# Fitting a minibinder to an HTH cro/C1-type protein

The starting design is a 79-residue helical minibinder that rests its first and third helices against its target, an HTH cro/C1-type domain-containing protein from Aerococcaceae. All structures and effects on binding described here are computed predictions, not laboratory measurements.

Target sequence: MSVVSRLRKYKGMTQTDMANHLGISLQAYWKKEKGLTPFSDREKVVVRNFFNDEFPGITIDDIFFNDKVPKVEYINSD

Starting binder: SVEYLIERILELLGRYDRYVREGASARVIRDLIRDIRRLIRELERYIRDDAGPEAEEAKDLADDLREELRNAKKLARSR

The two are predicted to dock like this:
Amino acid sequence: MSVVSRLRKYKGMTQTDMANHLGISLQAYWKKEKGLTPFSDREKVVVRNFFNDEFPGITIDDIFFNDKVPKVEYINSD
Amino acid sequence: SVEYLIERILELLGRYDRYVREGASARVIRDLIRDIRRLIRELERYIRDDAGPEAEEAKDLADDLREELRNAKKLARSR
Repeated sequence: MSVVSRLRKYKGMTQTDMANHLGISLQAYWKKEKGLTPFSDREKVVVRNFFNDEFPGITIDDIFFNDKVPKVEYINSD
Repeated sequence: SVEYLIERILELLGRYDRYVREGASARVIRDLIRDIRRLIRELERYIRDDAGPEAEEAKDLADDLREELRNAKKLARSR
């Protein structure tokens, strides 16, 4: 399950709701959420801004690069 | 496998998009509703017959389809 799918479900939104928010077809959104096609840069920004209200400070990396271990050199205080 | 059902779901979602765009009749939308229900039942069989990651994926897909089924029913009532 992708991070986008978890965040969407947490907010109680259907995939139709997200598709309408992004201005794309339901089928196109479904493909992107399942990882069959990539989100565009514009779409990533729109998604991040949408979830920022509920998750302040959330980044594109948090949402779209969840399969990588974050580099912690700048986050780790030690 | 679940991948086969994913391709069937994509076909149904494409039909949904067209029906919204073209103002399809309630009758046409009810055919889509039947097909969505059939796929949900197929996914539920996968959930019963398998345990593990594929069953969890099938459960997520079925939950997504149940949400879209509700949307399709509302659409049919509006037409």

On the binder's first helix, Ile6, Ile9, Leu10 and Leu13 gather around target Trp30. Binder Tyr16 leans on target Leu26, and binder Asp17 hydrogen-bonds to the target backbone at Leu26 and Gln27.

The third helix is more polar. Its Leu61 also meets target Trp30, but its Asp64 forms salt bridges with target Arg8, Lys9 and Lys34, and its Glu67 pairs with that same arginine. Binder Glu68 and Asn71 hydrogen-bond to target Thr16. Each design below is made from, and compared with, the best so far: the parent.

## D17Q

What does glutamine do at binder position 17? The design ranks lower. Asp17's hydrogen bonds to the target backbone disappear, Gln17 finds no lasting partner, and the binder sits differently. A short carboxylate may suit that backbone better than a longer, neutral amide.

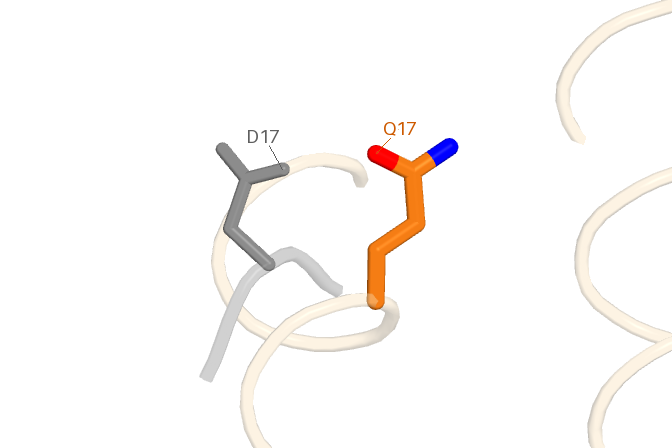
D17Q, with the old binder laid onto the new pose, the old side chain gray and the new one orange; target residues, otherwise blue, are too distant to draw. These views use one predicted model apiece and draw its polar contacts as dashes; the text counts only contacts that most of the models share.

## I9F+L10S+D17W+E67V

How do three first-helix swaps fare alongside E67V? They rank far lower, and the binder cannot be placed reliably. In the parent, Ile9 and Leu10 touch target Trp30 while Asp17 and Glu67 supply polar links. Disturbing both kinds of contact is probably too much.

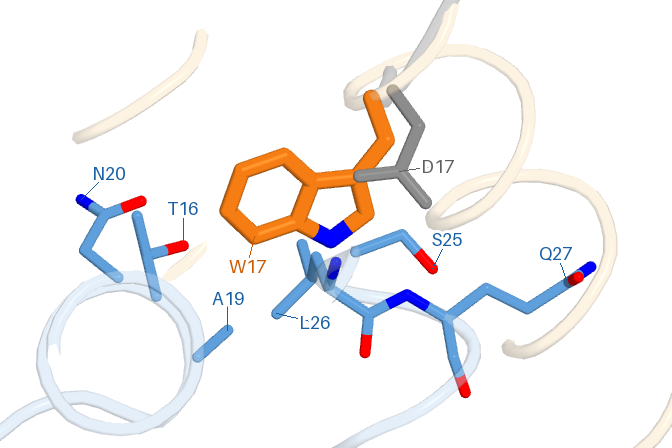
D17W laid onto the parent's pose, near target Ser25, Leu26 and Gln27.

## D17T+D60Q+L61N+E68T

What if these four positions all become neutral and polar? The result ranks far lower, with no dependable pose. Binder Asp17 and Glu68 lose the carboxylates that reach the target backbone, and Leu61 gives up its greasy surface beside target Trp30. Any of these could matter.

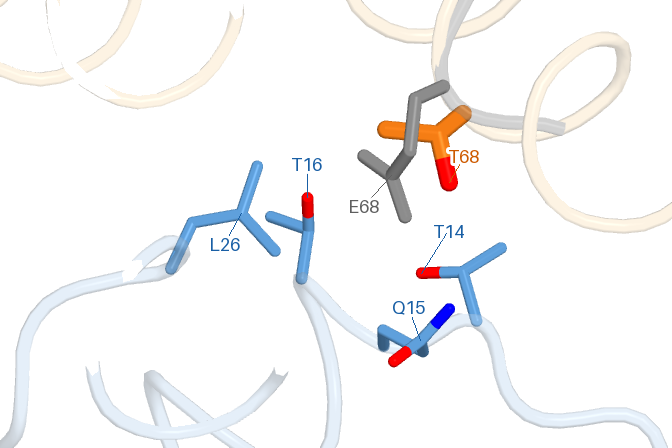
E68T laid onto the parent's pose, with target Thr14, Gln15, Thr16 and Leu26.

## L10F+D60N+L61Y+E67D

How does the binder take two new rings, plus D60N and E67D? It ranks far lower, and its placement is uncertain. The parent's Leu10 and Leu61 both touch target Trp30, so rings might crowd it, while a shorter Asp67 might miss target Arg8.

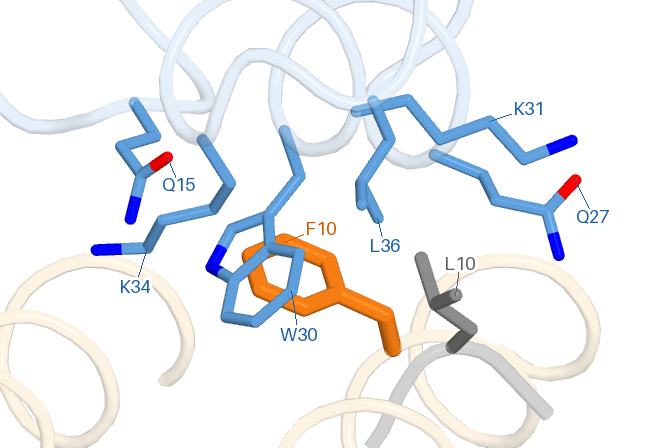
L10F laid onto the parent's pose, among target Gln27, Trp30, Lys31 and Leu36.

## L13I+D17A+L61A+E67K

What comes of two alanines, an isoleucine and a charge reversal? This design ranks far lower and has no clear docking position. The swaps alter binder residues that cover target Trp30, remove the Asp17 carboxylate, and put a positive charge where target Arg8 could repel it.

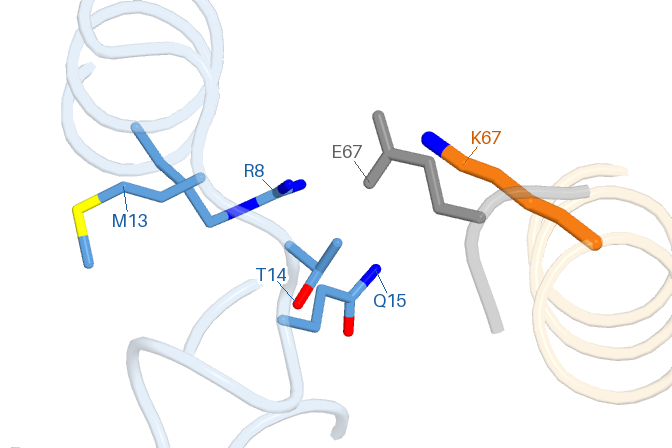
E67K with target Arg8, Met13, Thr14 and Gln15.

## G23R

Does an arginine in a binder loop matter? It does: the design ranks higher and becomes the parent. Neither Gly23 nor Arg23 touches the target steadily, so direct contacts do not explain the gain. Elsewhere, binder Asp64 gains a hydrogen bond to target Trp30 and loses its salt bridge to target Lys9.

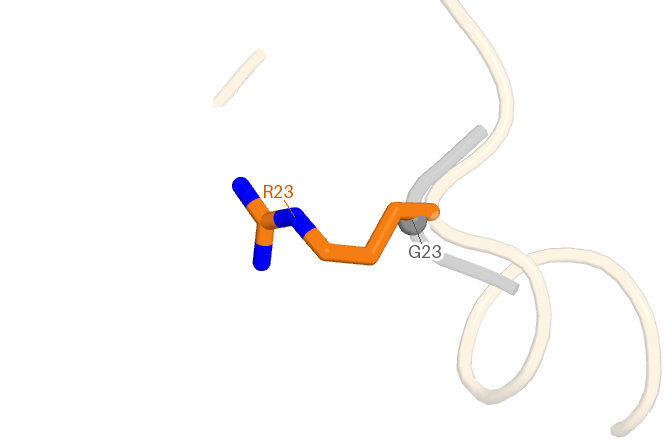
G23R, with no target residue near enough to draw.

## L10G+L13M+D64F+E67F

What happens when two acids become phenylalanines and two leucines change too? The design ranks far lower, without a trustworthy pose. The parent's Asp64 and Glu67 pair with target Lys34 and Arg8, which phenylalanine cannot do. Glycine at binder position 10 also removes a side chain from beside target Trp30 and may loosen the helix.

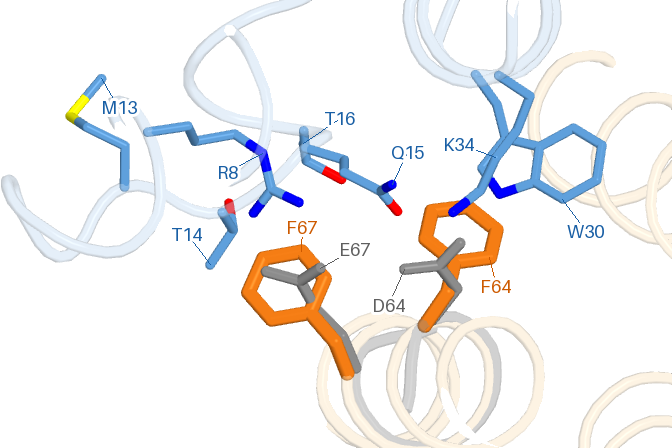
D64F and E67F laid onto the parent's pose, near target Arg8, Gln15, Trp30 and Lys34.

## D17S+D64F+E68N+K73E

How does D64F do with D17S, E68N and K73E? The combination ranks far lower. In a shifted pose, binder Phe64 lies against target Gln15, Leu26 and Trp30, and binder Asn68 hydrogen-bonds to target Gln27. But Ser17 keeps none of Asp17's contacts, and other first-helix contacts go too, which may outweigh the gains. Binder position 73 stays off the interface.

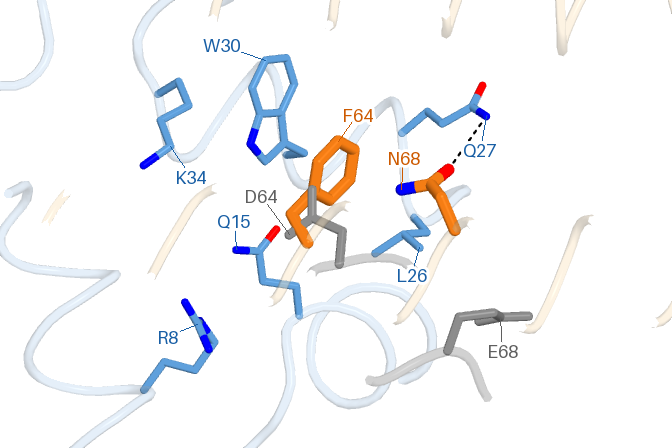
D64F and E68N with target Gln15, Leu26, Gln27 and Trp30.

## I9T+L10D+G14Y+D64L

What about polar residues at positions 9 and 10, with G14Y and D64L? These rank far lower, leaving the pose unresolved. Threonine and aspartate probably cover target Trp30 less well than the parent's Ile9 and Leu10, and binder Leu64 cannot form a salt bridge.

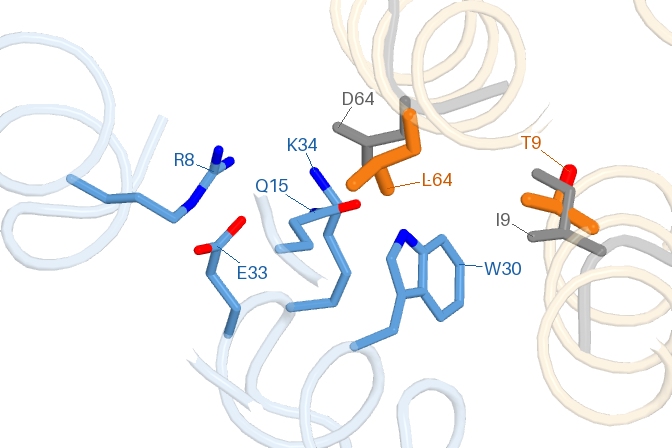
D64L and I9T laid onto the parent's pose, near target Gln15, Trp30 and Lys34.

## D17E

What does lengthening binder Asp17 by one carbon do? D17E ranks far lower. Glutamate still hydrogen-bonds to the backbone of target Leu26, but loses the bonds to target Ser25 and Gln27. Binder Ile6 and Leu10 also come away from target Trp30. Since the charge is unchanged, side-chain length seems to matter in this pose.

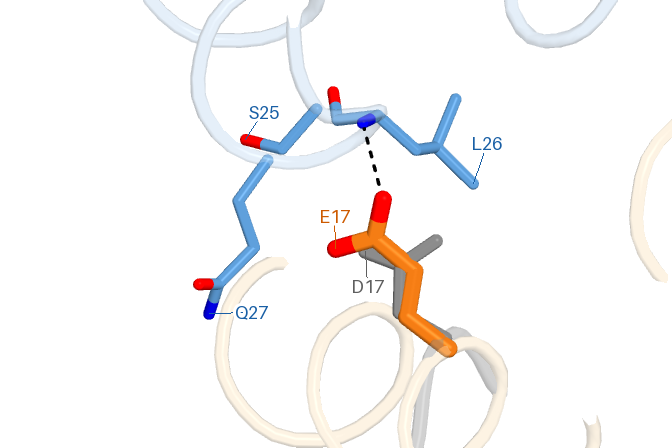
D17E with target Ser25, Leu26 and Gln27, the old binder laid onto the new pose.

## L10Q+L13M+D64E+E68D

How does a design fare with two acids resized and two leucines replaced? It ranks far lower, and no reliable arrangement emerges. Charge is preserved, so the cause may be altered reach on the third helix, or poorer cover for target Trp30 without binder Leu10 and Leu13.

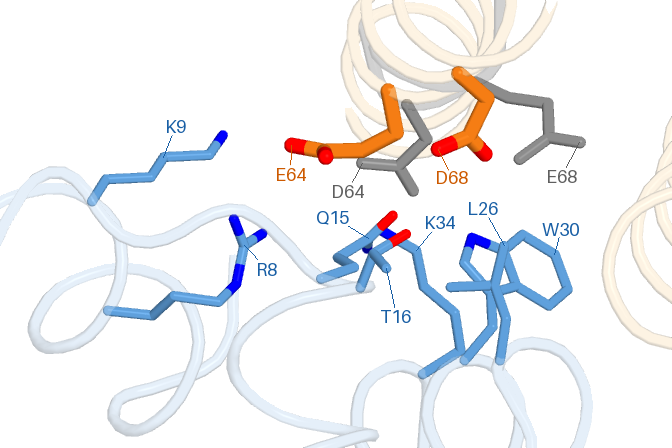
D64E and E68D laid onto the parent's pose, near target Gln15, Thr16, Leu26 and Lys34.

## I9M+Y16K+E67H+E68W

What follows from two swaps on each contact helix? The design ranks far lower. Binder Ile9, Tyr16 and Glu67 meet target Trp30, Leu26 and Arg8 respectively in the parent, yet none of the new residues holds a contact. The pose shifts, and even the unchanged Asp17 loses its bond to the backbone of target Leu26.

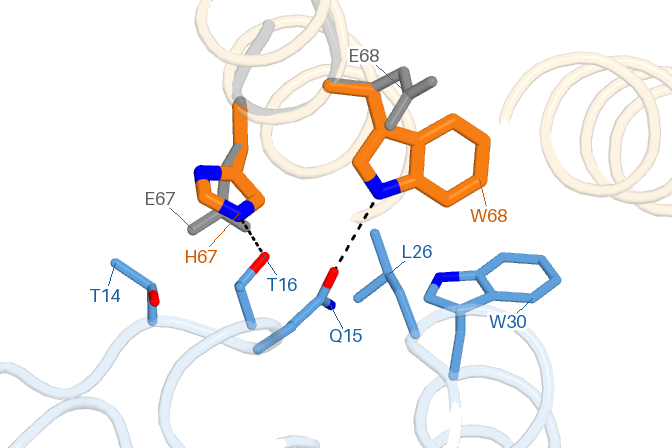
E67H and E68W with target Gln15, Thr16, Leu26 and Trp30, the old binder laid onto the new pose.

## D64F

What does D64F do alone? It ranks far lower. The ring rests on target Gln15 and Trp30, but gives up aspartate's hydrogen bonds to them and its salt bridge to target Lys34. Binder Glu57 picks up that lysine, apparently without making up the difference.

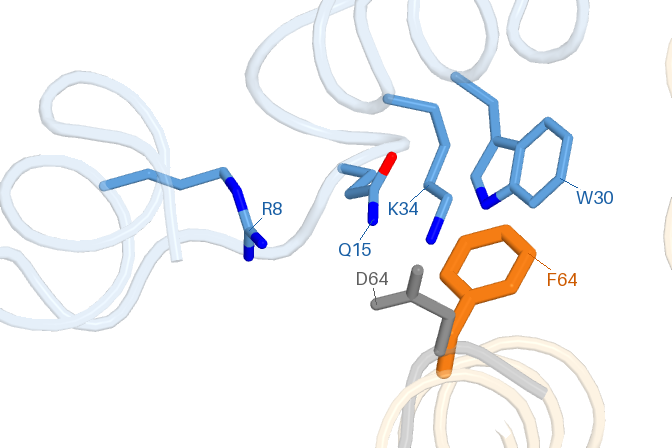
D64F with target Arg8, Gln15, Trp30 and Lys34.

## I9R+D60E+D64L+E68W

Where does I9R land when joined by three third-helix swaps? It ranks far lower, with the binder's position left in doubt. Arginine brings charge to a hydrophobic contact with target Trp30, and binder Leu64 cannot keep aspartate's polar links. The parent's Asp60 and Glu68 only graze the target, so their part is harder to judge.

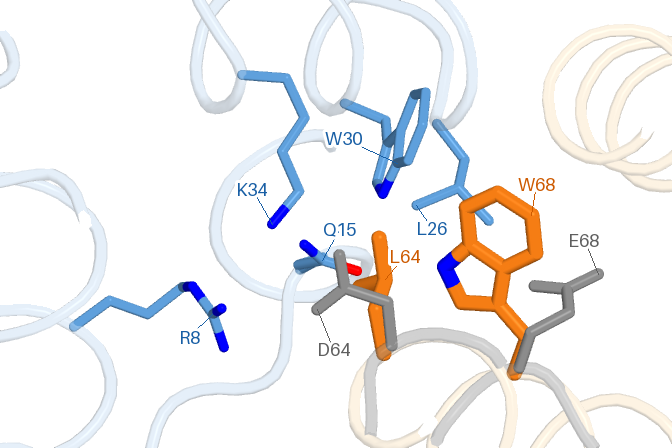
D64L and E68W laid onto the parent's pose, near target Gln15, Leu26 and Trp30.

## P53E+D64F+E68N+N71E

And if D64F and E68N come with P53E and N71E? This design ranks higher, and all four swaps carry forward.

The binder shifts, setting Phe64 against target Gln15, Leu26 and Trp30. Binder Asn68 hydrogen-bonds to target Gln27, as does binder Glu71, which also touches target Leu26 and replaces an asparagine bonded to target Thr16. Binder Ile6 leaves target Trp30, while binder Leu10 reaches target Leu36. Loop position 53 has no steady contact before or after.

D64F+E68N ranks far lower when accompanied by D17S and K73E, so context matters. Glu71's contacts or the retained Asp17 may make the difference, but no design separates the possibilities.

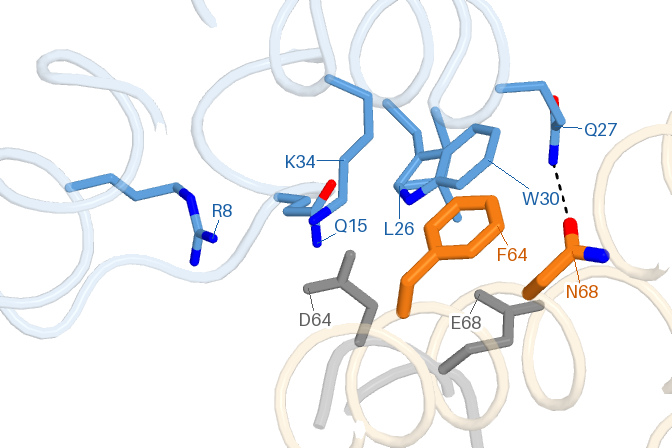
D64F and E68N among target Gln15, Leu26, Gln27, Trp30 and Lys34.

## E11G

Does glycine at binder position 11 change anything? The ranking is about level, and the parent stays. Neither glutamate nor glycine engages the target here, which fits the lack of effect.

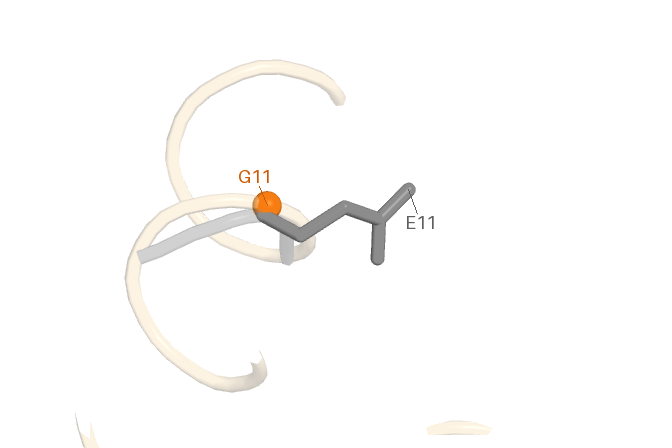
E11G, with no target residue within drawing range.

## I29V+L43I+Y46F+N68Q

What do three second-helix swaps and N68Q bring? The design ranks higher and takes over as parent. Binder Gln68 keeps the hydrogen bond to target Gln27 and now also nestles against it, plausibly thanks to its extra carbon. The other swaps make no steady target contact but could affect the binder's fold, so the credit belongs to the set.

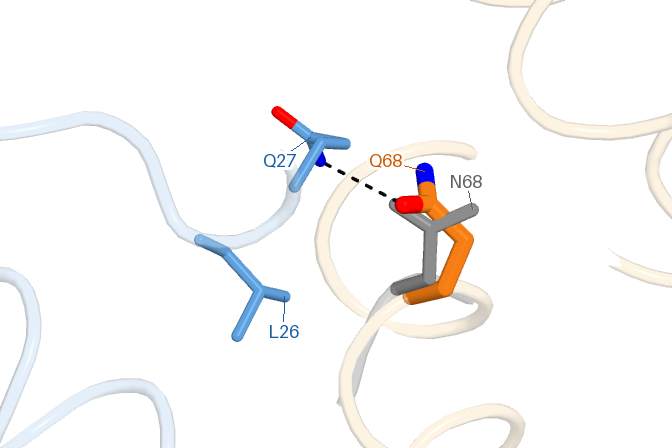
N68Q beside target Leu26 and Gln27.

## L10F+Y16R+E56R+E67L

How does this parent respond to two arginines, a phenylalanine and a leucine? The design ranks far lower and lacks a convincing pose. Leucine cannot reproduce binder Glu67's hydrogen bonds to target Gln15 and Thr16. The other swaps replace residues touching target Trp30, Gln27 and Met1, so the cause may be shared.

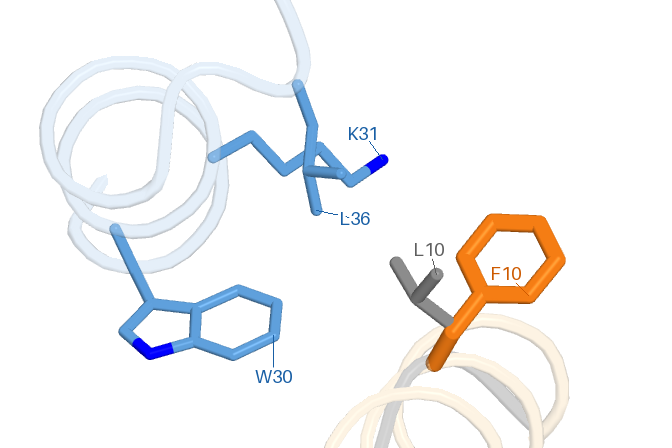
L10F laid onto the parent's pose, with target Trp30, Lys31 and Leu36.

## What this target wants

The best design carries G23R+I29V+L43I+Y46F+P53E+D64F+E68Q+N71E. It ranks far higher than the start, and its interface is predicted with confidence.

Final binder: SVEYLIERILELLGRYDRYVRERASARVVRDLIRDIRRLIREIERFIRDDAGEEAEEAKDLADFLREQLREAKKLARSR

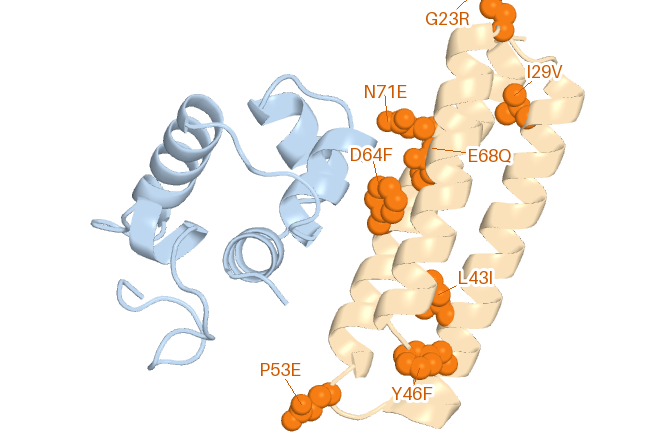
The final complex, with the target pale blue, the binder pale orange and side chains that differ from the start as orange spheres.

The predictions favor a hydrophobic cradle for target Trp30, built from binder Ile9, Leu10, Leu13 and Leu61. Binder Phe64 joins it in the final pose, although that swap is favored only in combination, and aspartate does far better in the direct comparison.

Around that core, they favor polar side chains. Binder Glu67 hydrogen-bonds to the target backbone at Gln15 and Thr16, while binder Gln68 and Glu71 bond to target Gln27, with binder Tyr16 resting alongside. Binder Asp60 now supplies the acid for target Arg8, Lys9 and Lys34, the job Asp64 holds at the start, and binder Glu56 touches target Met1.

The predictions disfavor replacing Asp17 in the original pose, even with glutamate or glutamine, though it is no longer among the main contacts in the final one. Every design that alters the aliphatic cradle or Glu67 also ranks far lower, but always with several swaps at once, so individual blame is uncertain. Overall, the predictions favor keeping those residues and judging each third-helix swap together with its neighbors.